Designing a minibinder against a putative ABC-type ATPase from Bacteroidota

Target sequence: MSQPNLYVIAGPNGSGKSTFSRSLTLLDKVIDPDVELNLRRLQFPDISSANLLEAMNDNWFPNMVHEAIEKRKDFAFETNFRSASLMEVVKQFEEAGYLTHLFFIGLPSLQLSIKRVMLRVSKGGHDVDNADIEINYKASLENLEKYGASFDRTWLLHSSEYGKQLTLPYMVCKAEKGQLLKEQIHIPKWAEHFVRTLDRTRLEIEQKQSLSKRRGRRL

Starting binder: MSLEELKEELKSLKRQRDFVVNFYIKNKDILSEEETHKVFNILRWLKFLIDMVEDHIEIKEKQMQ

In silico complex, binder last:
Amino acid sequence: MSQPNLYVIAGPNGSGKSTFSRSLTLLDKVIDPDVELNLRRLQFPDISSANLLEAMNDNWFPNMVHEAIEKRKDFAFETNFRSASLMEVVKQFEEAGYLTHLFFIGLPSLQLSIKRVMLRVSKGGHDVDNADIEINYKASLENLEKYGASFDRTWLLHSSEYGKQLTLPYMVCKAEKGQLLKEQIHIPKWAEHFVRTLDRTRLEIEQKQSLSKRRGRRL
Amino acid sequence: MSLEELKEELKSLKRQRDFVVNFYIKNKDILSEEETHKVFNILRWLKFLIDMVEDHIEIKEKQMQ
């Protein structure tokens, strides 16, 4: 009866995914795989990070997905959107009848992503190698372009800074099934192509629907 | 969240927005440029939250028909 929801909170390192997740009262518990990996590193210091991650990916996370689907519960997780394999998870929820939501939080530049990680480390937070930050930044935008329109709802948000602080994100656009519904007047550069794609898809679908209708009598 | 819970959340968010708007109107002449920027950042965030909750209410209402 009630359709359950999948929420994917995506974006490059330093975009503010955790802060965003904690700020949404709509979301109950948001799974953060990076936090889970760090907890397992502390619990099992003699096991390599690669093997801990493999166990999470092959066992823990699939079991969480299976349990949520079996119980028809809302499910939410954070991702850097580094890998297309995420879309296999999304497909599982789609096939289970879930309404799928993407919240993508973008940053204006790789340099801001690096800066935000460095600031987090200076305050005692977890470090990420600069090569991985760059891979995640580029891959997240590539995967947004390839797959972002595949969700039932897509919300693009933009984070930047003012002074020394990452700002609260603001909505750039929202879309339904890849069709643009609403956009801001100013679209950040990282989002421009994707927003045009959403708008082109909307226009193409509207034109196909118009052409398939029989014209009634004019008079 | 249930449709009733979503509607209560929407009312709460609108009250928060109205409070921040009223704060700005009453105090704009004494706010620094940085403080004004923060206030508008909060307002844009609340606008997004309101839009998101309204979207979920619409979804729920359609499902109940």

Every structure and every effect on binding described here comes from computation, not from experiment.

1. The first round combines p.Glu34Asp and p.Met52Gln in the binder's second helix. Glu34 rests against the target's Tyr162, while Met52 lies among its Leu24, Leu26, Phe103 and Trp155. If tested, the pair should come out far behind the starting design. The variant cannot be placed reliably on the target. A polar amide probably suits that greasy patch poorly, though the shortening at 34 may also contribute.

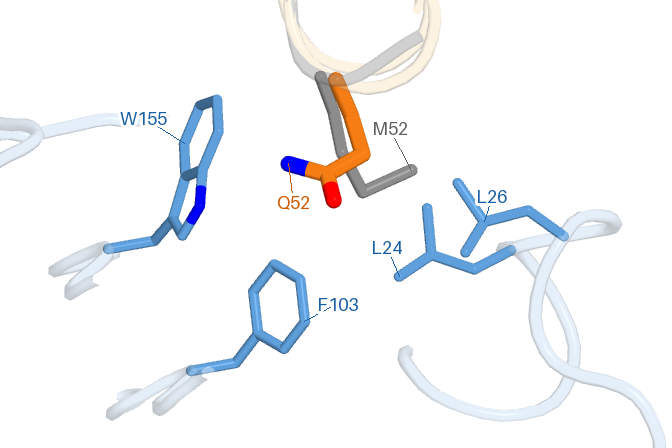
The p.Met52Gln site with the target's Leu24, Leu26, Phe103 and Trp155, showing the old side chain in gray, the new one in orange and target residues in blue. Only one of the repeated predictions is pictured each time, with dashes for its possible hydrogen bonds; some don't hold up in repeat predictions, and the text doesn't count them.

2. Next come p.Asn41Met and p.His56Ser. Asn41 hydrogen-bonds to the backbone of the target's Leu168, and His56 bonds to its Tyr7 while leaning on Leu26 and His101. Modeling suggests that the binder loses a great deal of affinity. Met41 still meets Leu168, but Ser56 only grazes Leu26, where the binder's Val53 now settles. Both hydrogen bonds are gone, and serine is probably too small to replace the ring.

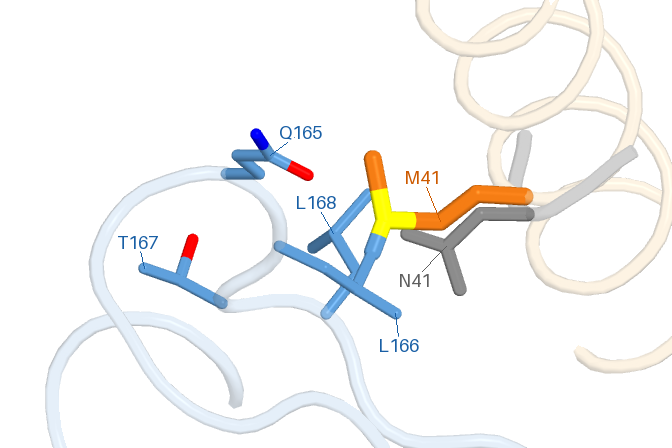
The p.Asn41Met edit beside target residues Gln165, Leu166, Thr167 and Leu168.

3. This round pairs p.Ile42Thr with p.Trp45Phe. Ile42 just brushes the target's Leu168, whereas Trp45 sits against its Phe20, Ser23, Leu24, Leu168 and Pro169. With these edits, the predicted complex is tighter. Thr42 remains marginal, and Phe45 keeps the same neighbors apart from Leu24. The smaller ring may fit this largely nonpolar site more comfortably, although neither edit is tried alone. Both are carried forward.

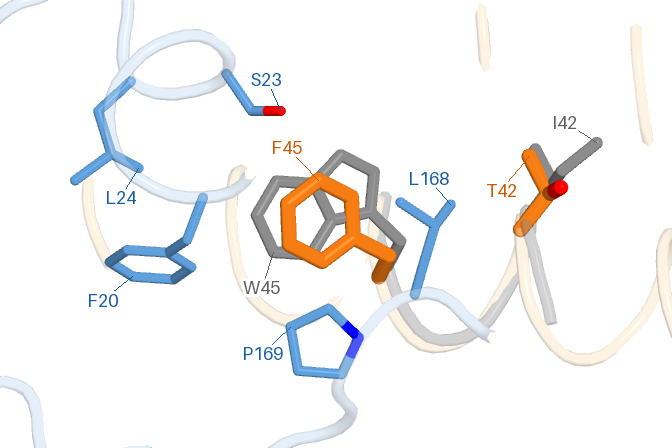
The p.Trp45Phe and p.Ile42Thr edits with the target's Phe20, Ser23, Leu24, Leu168 and Pro169.

4. The edits are p.Asp29Gly, in the binder's connecting loop, and p.Val39Ala, in its second helix. Neither original residue has a lasting contact with the target. Per the model, binding moves upward relative to the best design so far. The new residues make no steady contact either, and the binder's Lys38 loses a hydrogen bond to the target's Gln165, so contacts do not explain the gain. Glycine may ease the turn and alanine stabilize the helix. Both edits stay.

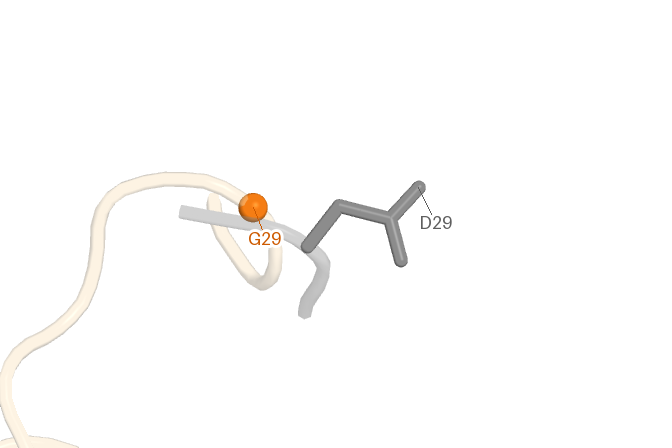
The p.Asp29Gly site, with no target residue near enough to draw.

5. Here p.Glu9Asn, in the first helix, joins p.Phe45Tyr and p.Phe48Tyr. Glu9 hydrogen-bonds to the target's Thr25, Phe45 occupies the site by its Phe20 and Pro169, and Phe48 nestles among its Phe20, Phe103, Trp155, Leu157 and Met171. This variant is expected to finish well behind the best design so far. Asn9 bonds to the Thr25 backbone and Tyr45 to Ser23, but both tyrosines lose Phe20. Tyr48 shifts toward the target's Tyr170 and Gln184, keeping only Met171 of its old partners, and the binder's Glu34 and Asn41 let go. I suspect the hydroxyl at 48 is unwelcome in the hydrophobic pocket.

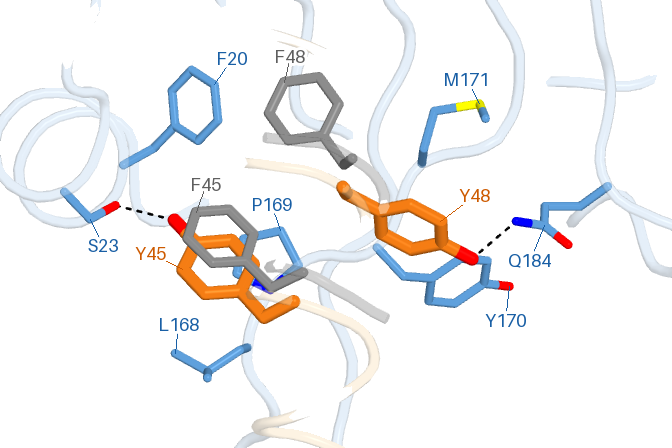
The p.Phe48Tyr and p.Phe45Tyr edits among the target's Phe20, Ser23, Leu168, Pro169, Tyr170, Met171 and Gln184.

6. Now p.Asp51Pro is combined with p.Ile59Thr. Asp51 lies against the target's Trp155 and forms salt bridges with its Lys174 and Lys182; Ile59 touches its Leu99 and Arg153. The modeled binder loses much of its affinity, and no dependable arrangement of the complex emerges. Proline is the likelier cause, since it removes the charge and interrupts the helix's backbone hydrogen bonding.

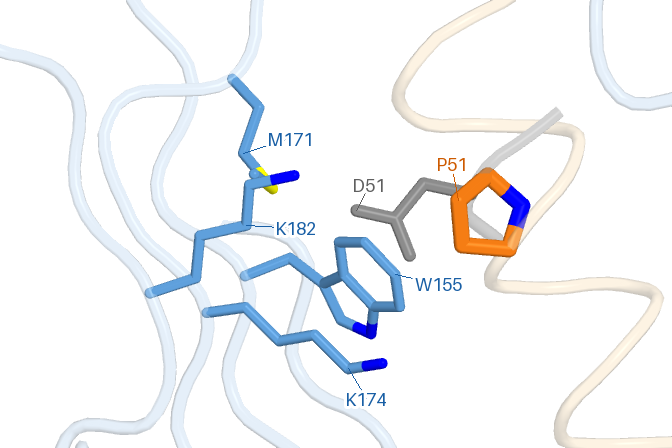
The p.Asp51Pro site with the target's Trp155, Met171, Lys174 and Lys182.

7. This round takes p.Glu34Ala with p.Phe48Tyr, changing the residue against the target's Tyr162 and the ring in its Phe103 and Trp155 pocket. Once they are introduced, the computed complex is far weaker, and its geometry is too uncertain to read. Tyr48 has now featured in two large setbacks, consistent with a pocket that disfavors polar groups, but losing Glu34 could matter too.

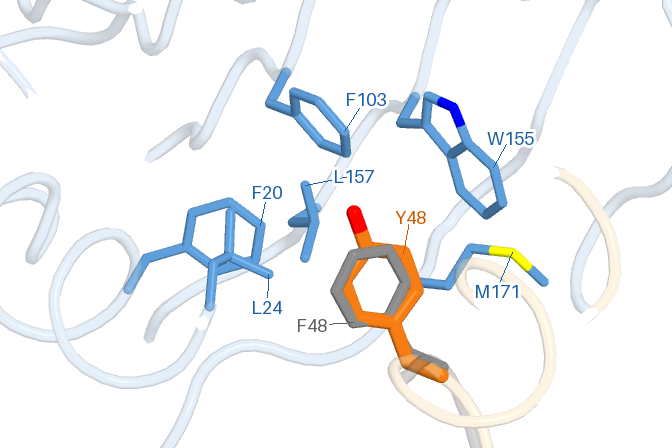
The p.Phe48Tyr edit with the target's Phe20, Leu24, Phe103, Trp155, Leu157 and Met171.

8. The next edits are p.His37Asn, p.Phe45Leu and p.Val53Thr. His37 leans on the target's Tyr162, Phe45 on its Phe20, Ser23, Leu168 and Pro169, and Val53 skims its Leu26. Predicted binding drops sharply, leaving no trustworthy docked structure. Giving up flat rings at both 37 and 45 plausibly costs packing, though the three effects cannot be separated.

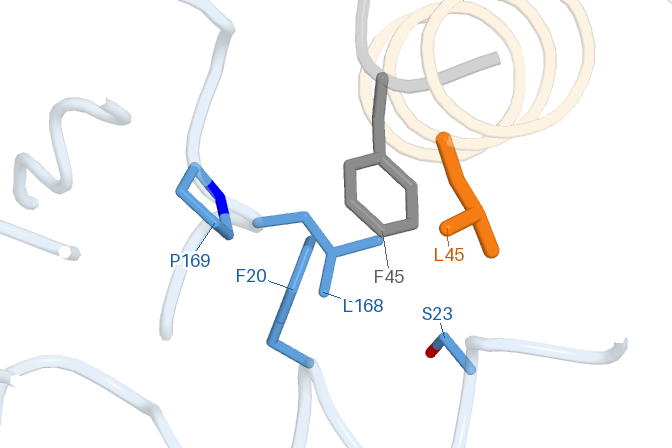
The p.Phe45Leu edit facing the target's Phe20, Ser23, Leu168 and Pro169.

9. Toward the binder's C-terminus, p.Asp55Ser accompanies p.Gln63Arg. Asp55 makes a salt bridge with the target's Arg153 and touches its Trp155, while Gln63 hydrogen-bonds to its Gln3. In a test, this pair should trail the best design so far by a wide margin. The model finds no convincing placement. Serine cannot supply the charge that complements Arg153, and an added arginine may further mismatch this basic region.

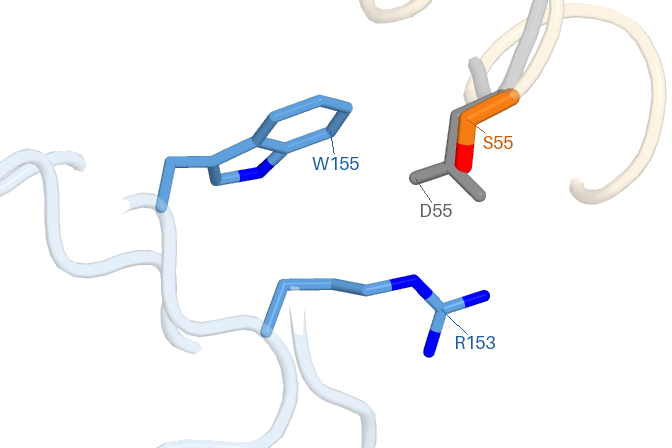
The p.Asp55Ser variant laid onto the earlier design's pose, beside the target's Arg153 and Trp155.

10. Here p.Asn41Ser and p.Ile59Gln replace the residue bonded to the target's Leu168 backbone and the one against its Leu99 and Arg153. Modeling suggests that the binder retains about the same affinity. Ser41 has only a glancing contact with Leu168, Gln59 keeps Leu99 but not Arg153, and the binder's His37 picks up the target's Thr167. Apparently neither Asn41's hydrogen bond nor a hydrophobic residue at 59 is indispensable. The edits are not kept.

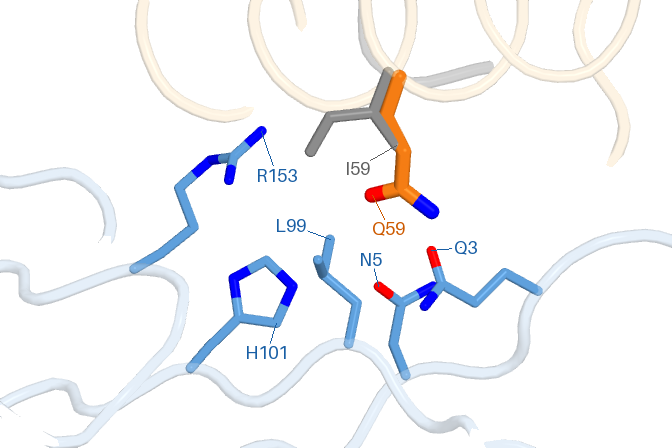
The p.Ile59Gln edit near the target's Gln3, Asn5, Leu99, His101 and Arg153.

11. This round joins p.Asn41Ala to p.Arg44Val. Asn41 holds the target's Leu168, and Arg44 lies along its Tyr170. With both in place, the predicted complex is much weaker. Ala41 hardly reaches Leu168, while Val44 still meets Tyr170. The binder's Glu9 gains contacts along the target's Leu24 to Leu26, but its Asp51 no longer lies snugly against Lys174. Since round 10 tolerates losing the bond at 41, valine may be the problem, being short, branched and poorly suited to helices.

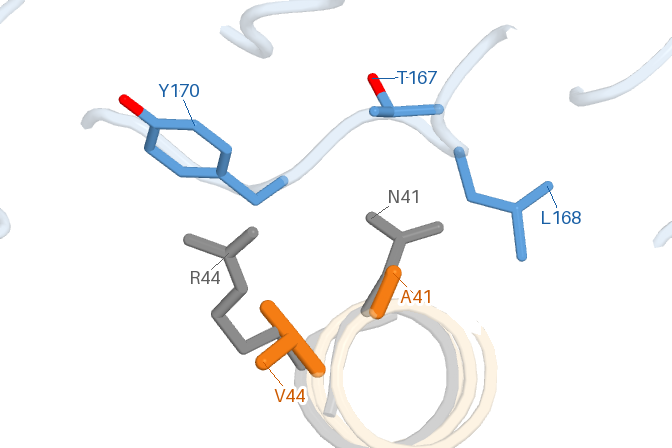
The p.Asn41Ala and p.Arg44Val edits with the target's Thr167, Leu168 and Tyr170.

12. Next are p.Glu33Tyr, p.Asp55Gly and p.Gln63Leu. Glu33 sits at the fringe of the target's Tyr162, Asp55 pairs with its Arg153, and Gln63 bonds to its Gln3. By the model's estimate, binding falls steeply, and the binder's position is left unresolved. As in round 9, the side chains making the salt bridge and the Gln3 bond go together, so either could matter. Glycine probably loosens the helix as well.

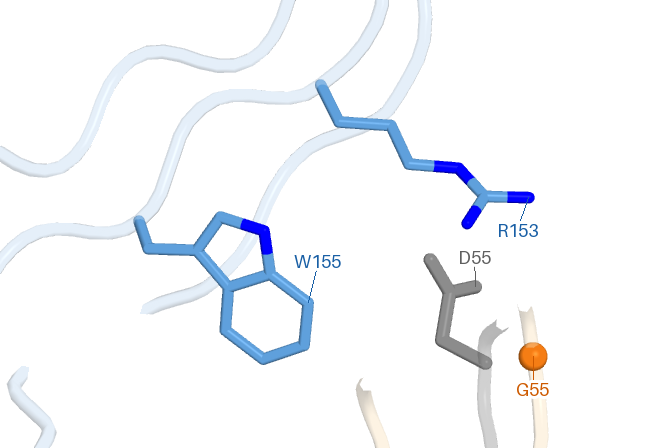
The p.Asp55Gly site beside the target's Arg153 and Trp155.

13. This variant carries p.Asn41Met, p.Phe48Pro and p.Asp51Gln. Asn41 bonds to the target's Leu168, Phe48 fills its hydrophobic pocket, and Asp51 pairs with its Lys174 and Lys182. It is expected to land far below the best design so far. No credible complex results, probably because proline strips out the central ring and distorts the helix while glutamine cancels the charge facing the lysines.

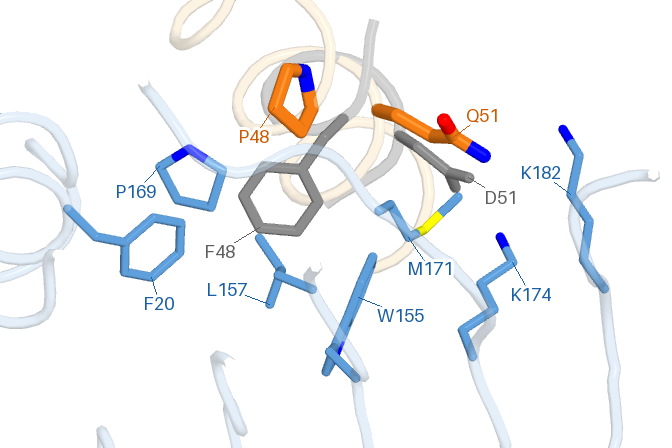
The p.Phe48Pro and p.Asp51Gln edits with the target's Phe20, Trp155, Leu157, Pro169, Met171, Lys174 and Lys182.

14. Now p.His37Phe, p.Arg44Gln and p.Lys47Ala enter together. His37 contacts the target's Tyr162, Arg44 its Tyr170, and Lys47 just reaches its Lys182. Modeling suggests that the binder gains affinity. Phe37 spans Tyr162 and the nearby Thr167, Gln44 keeps Tyr170, and Ala47 makes no steady contact. The more hydrophobic ring may cover that loop better, and shedding positive charge may reduce repulsion near the target's lysines. Credit cannot be divided, and all three are carried forward.

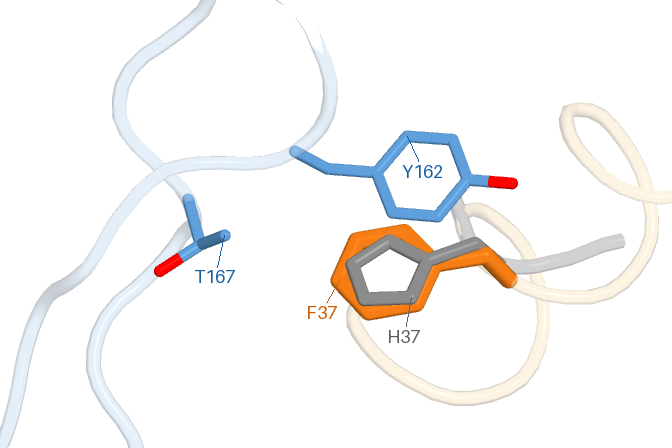
The p.His37Phe edit with the target's Tyr162 and Thr167.

15. The edits here are p.Asn41His and p.Phe45Tyr. Asn41 bonds to the target's Leu168 backbone, and Phe45 rests among its Phe20, Ser23, Leu168 and Pro169. When they are introduced, the computed complex is weaker. His41 loses the bond and only skirts Thr167 and Leu168. Tyr45 keeps the ring's contacts and adds a hydrogen bond to Ser23, while the binder's Met52 reaches the target's Leu24. The new bond may not repay the cost of taking a hydroxyl out of water, or histidine may fit poorly.

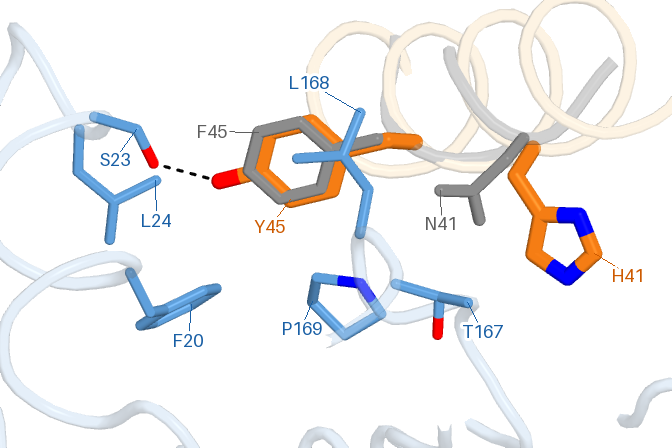
The p.Phe45Tyr and p.Asn41His edits with the target's Phe20, Ser23, Leu24, Thr167, Leu168 and Pro169.

16. This round couples p.Leu49Phe with p.His56Leu. Leu49 lightly touches the target's Ser23 and Leu24; His56 bonds to its Tyr7 and rests on its Leu26. Per the model, binding moves far downward. Phe49 presses against Ser23 and Leu24, but Leu56 loses the bond and makes only faint contacts. The interface also rearranges: despite some new contacts, the binder's Phe45 leaves the target's Phe20, and Met52 leaves Leu26. Extra bulk at 49 may displace the helix, and leucine, like serine earlier, seems a poor substitute for histidine.

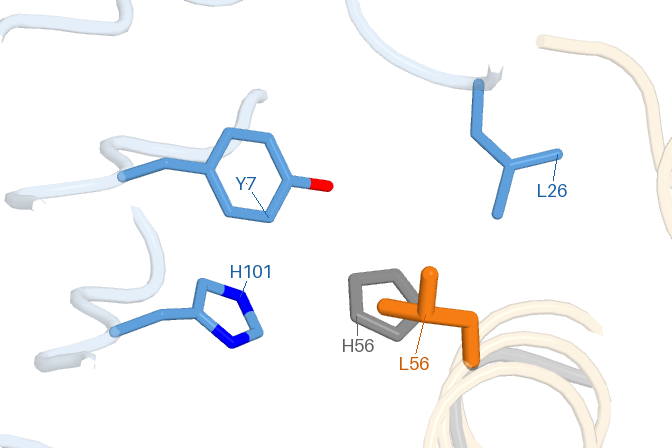
The p.His56Leu edit with the target's Tyr7, Leu26 and His101.

The best design overall comes from round 14 and carries p.Asp29Gly, p.His37Phe, p.Val39Ala, p.Ile42Thr, p.Arg44Gln, p.Trp45Phe and p.Lys47Ala. It is predicted to bind far better than the starting design, with a confidently modeled interface.

Final sequence: MSLEELKEELKSLKRQRDFVVNFYIKNKGILSEEETFKAFNTLQFLAFLIDMVEDHIEIKEKQMQ

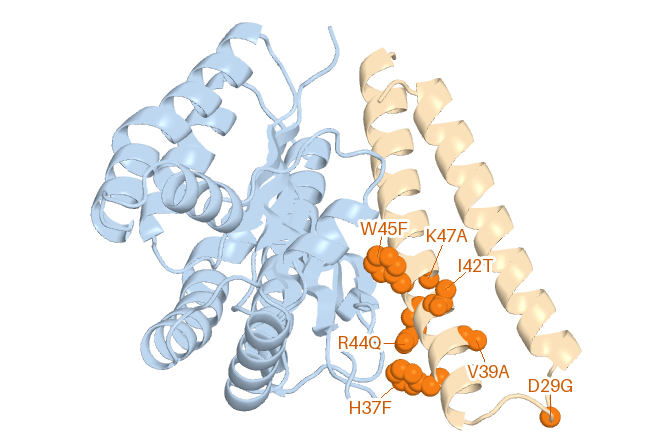
The whole final complex, with the target in pale blue, the binder in pale orange and side chains that differ from the start as orange spheres.

For this target, the predictions favor a helix with a hydrophobic center, although each preference is inferred from combined edits. The binder's Phe45 and Phe48 flank the target's Phe20, with Phe48 and Met52 covering its Phe103 and Trp155. Beside them, the binder wants acids at 51 and 55 for the target's Lys174, Lys182 and Arg153, and a ring that can hydrogen-bond, His56, for its Tyr7.

At the edges, the models favor the binder's Phe37 and Glu34 against the target's Tyr162, an unbranched residue such as Gln44 along its Tyr170, and Gln63 by its Gln3. Binder position 41 accepts asparagine or apparently serine, 59 can tolerate glutamine, and 47 needs no positive charge. The predictions argue against polar groups at 45, 48 and 52, loss of either acid at 51 or 55, and proline or glycine in the middle of the binding helix.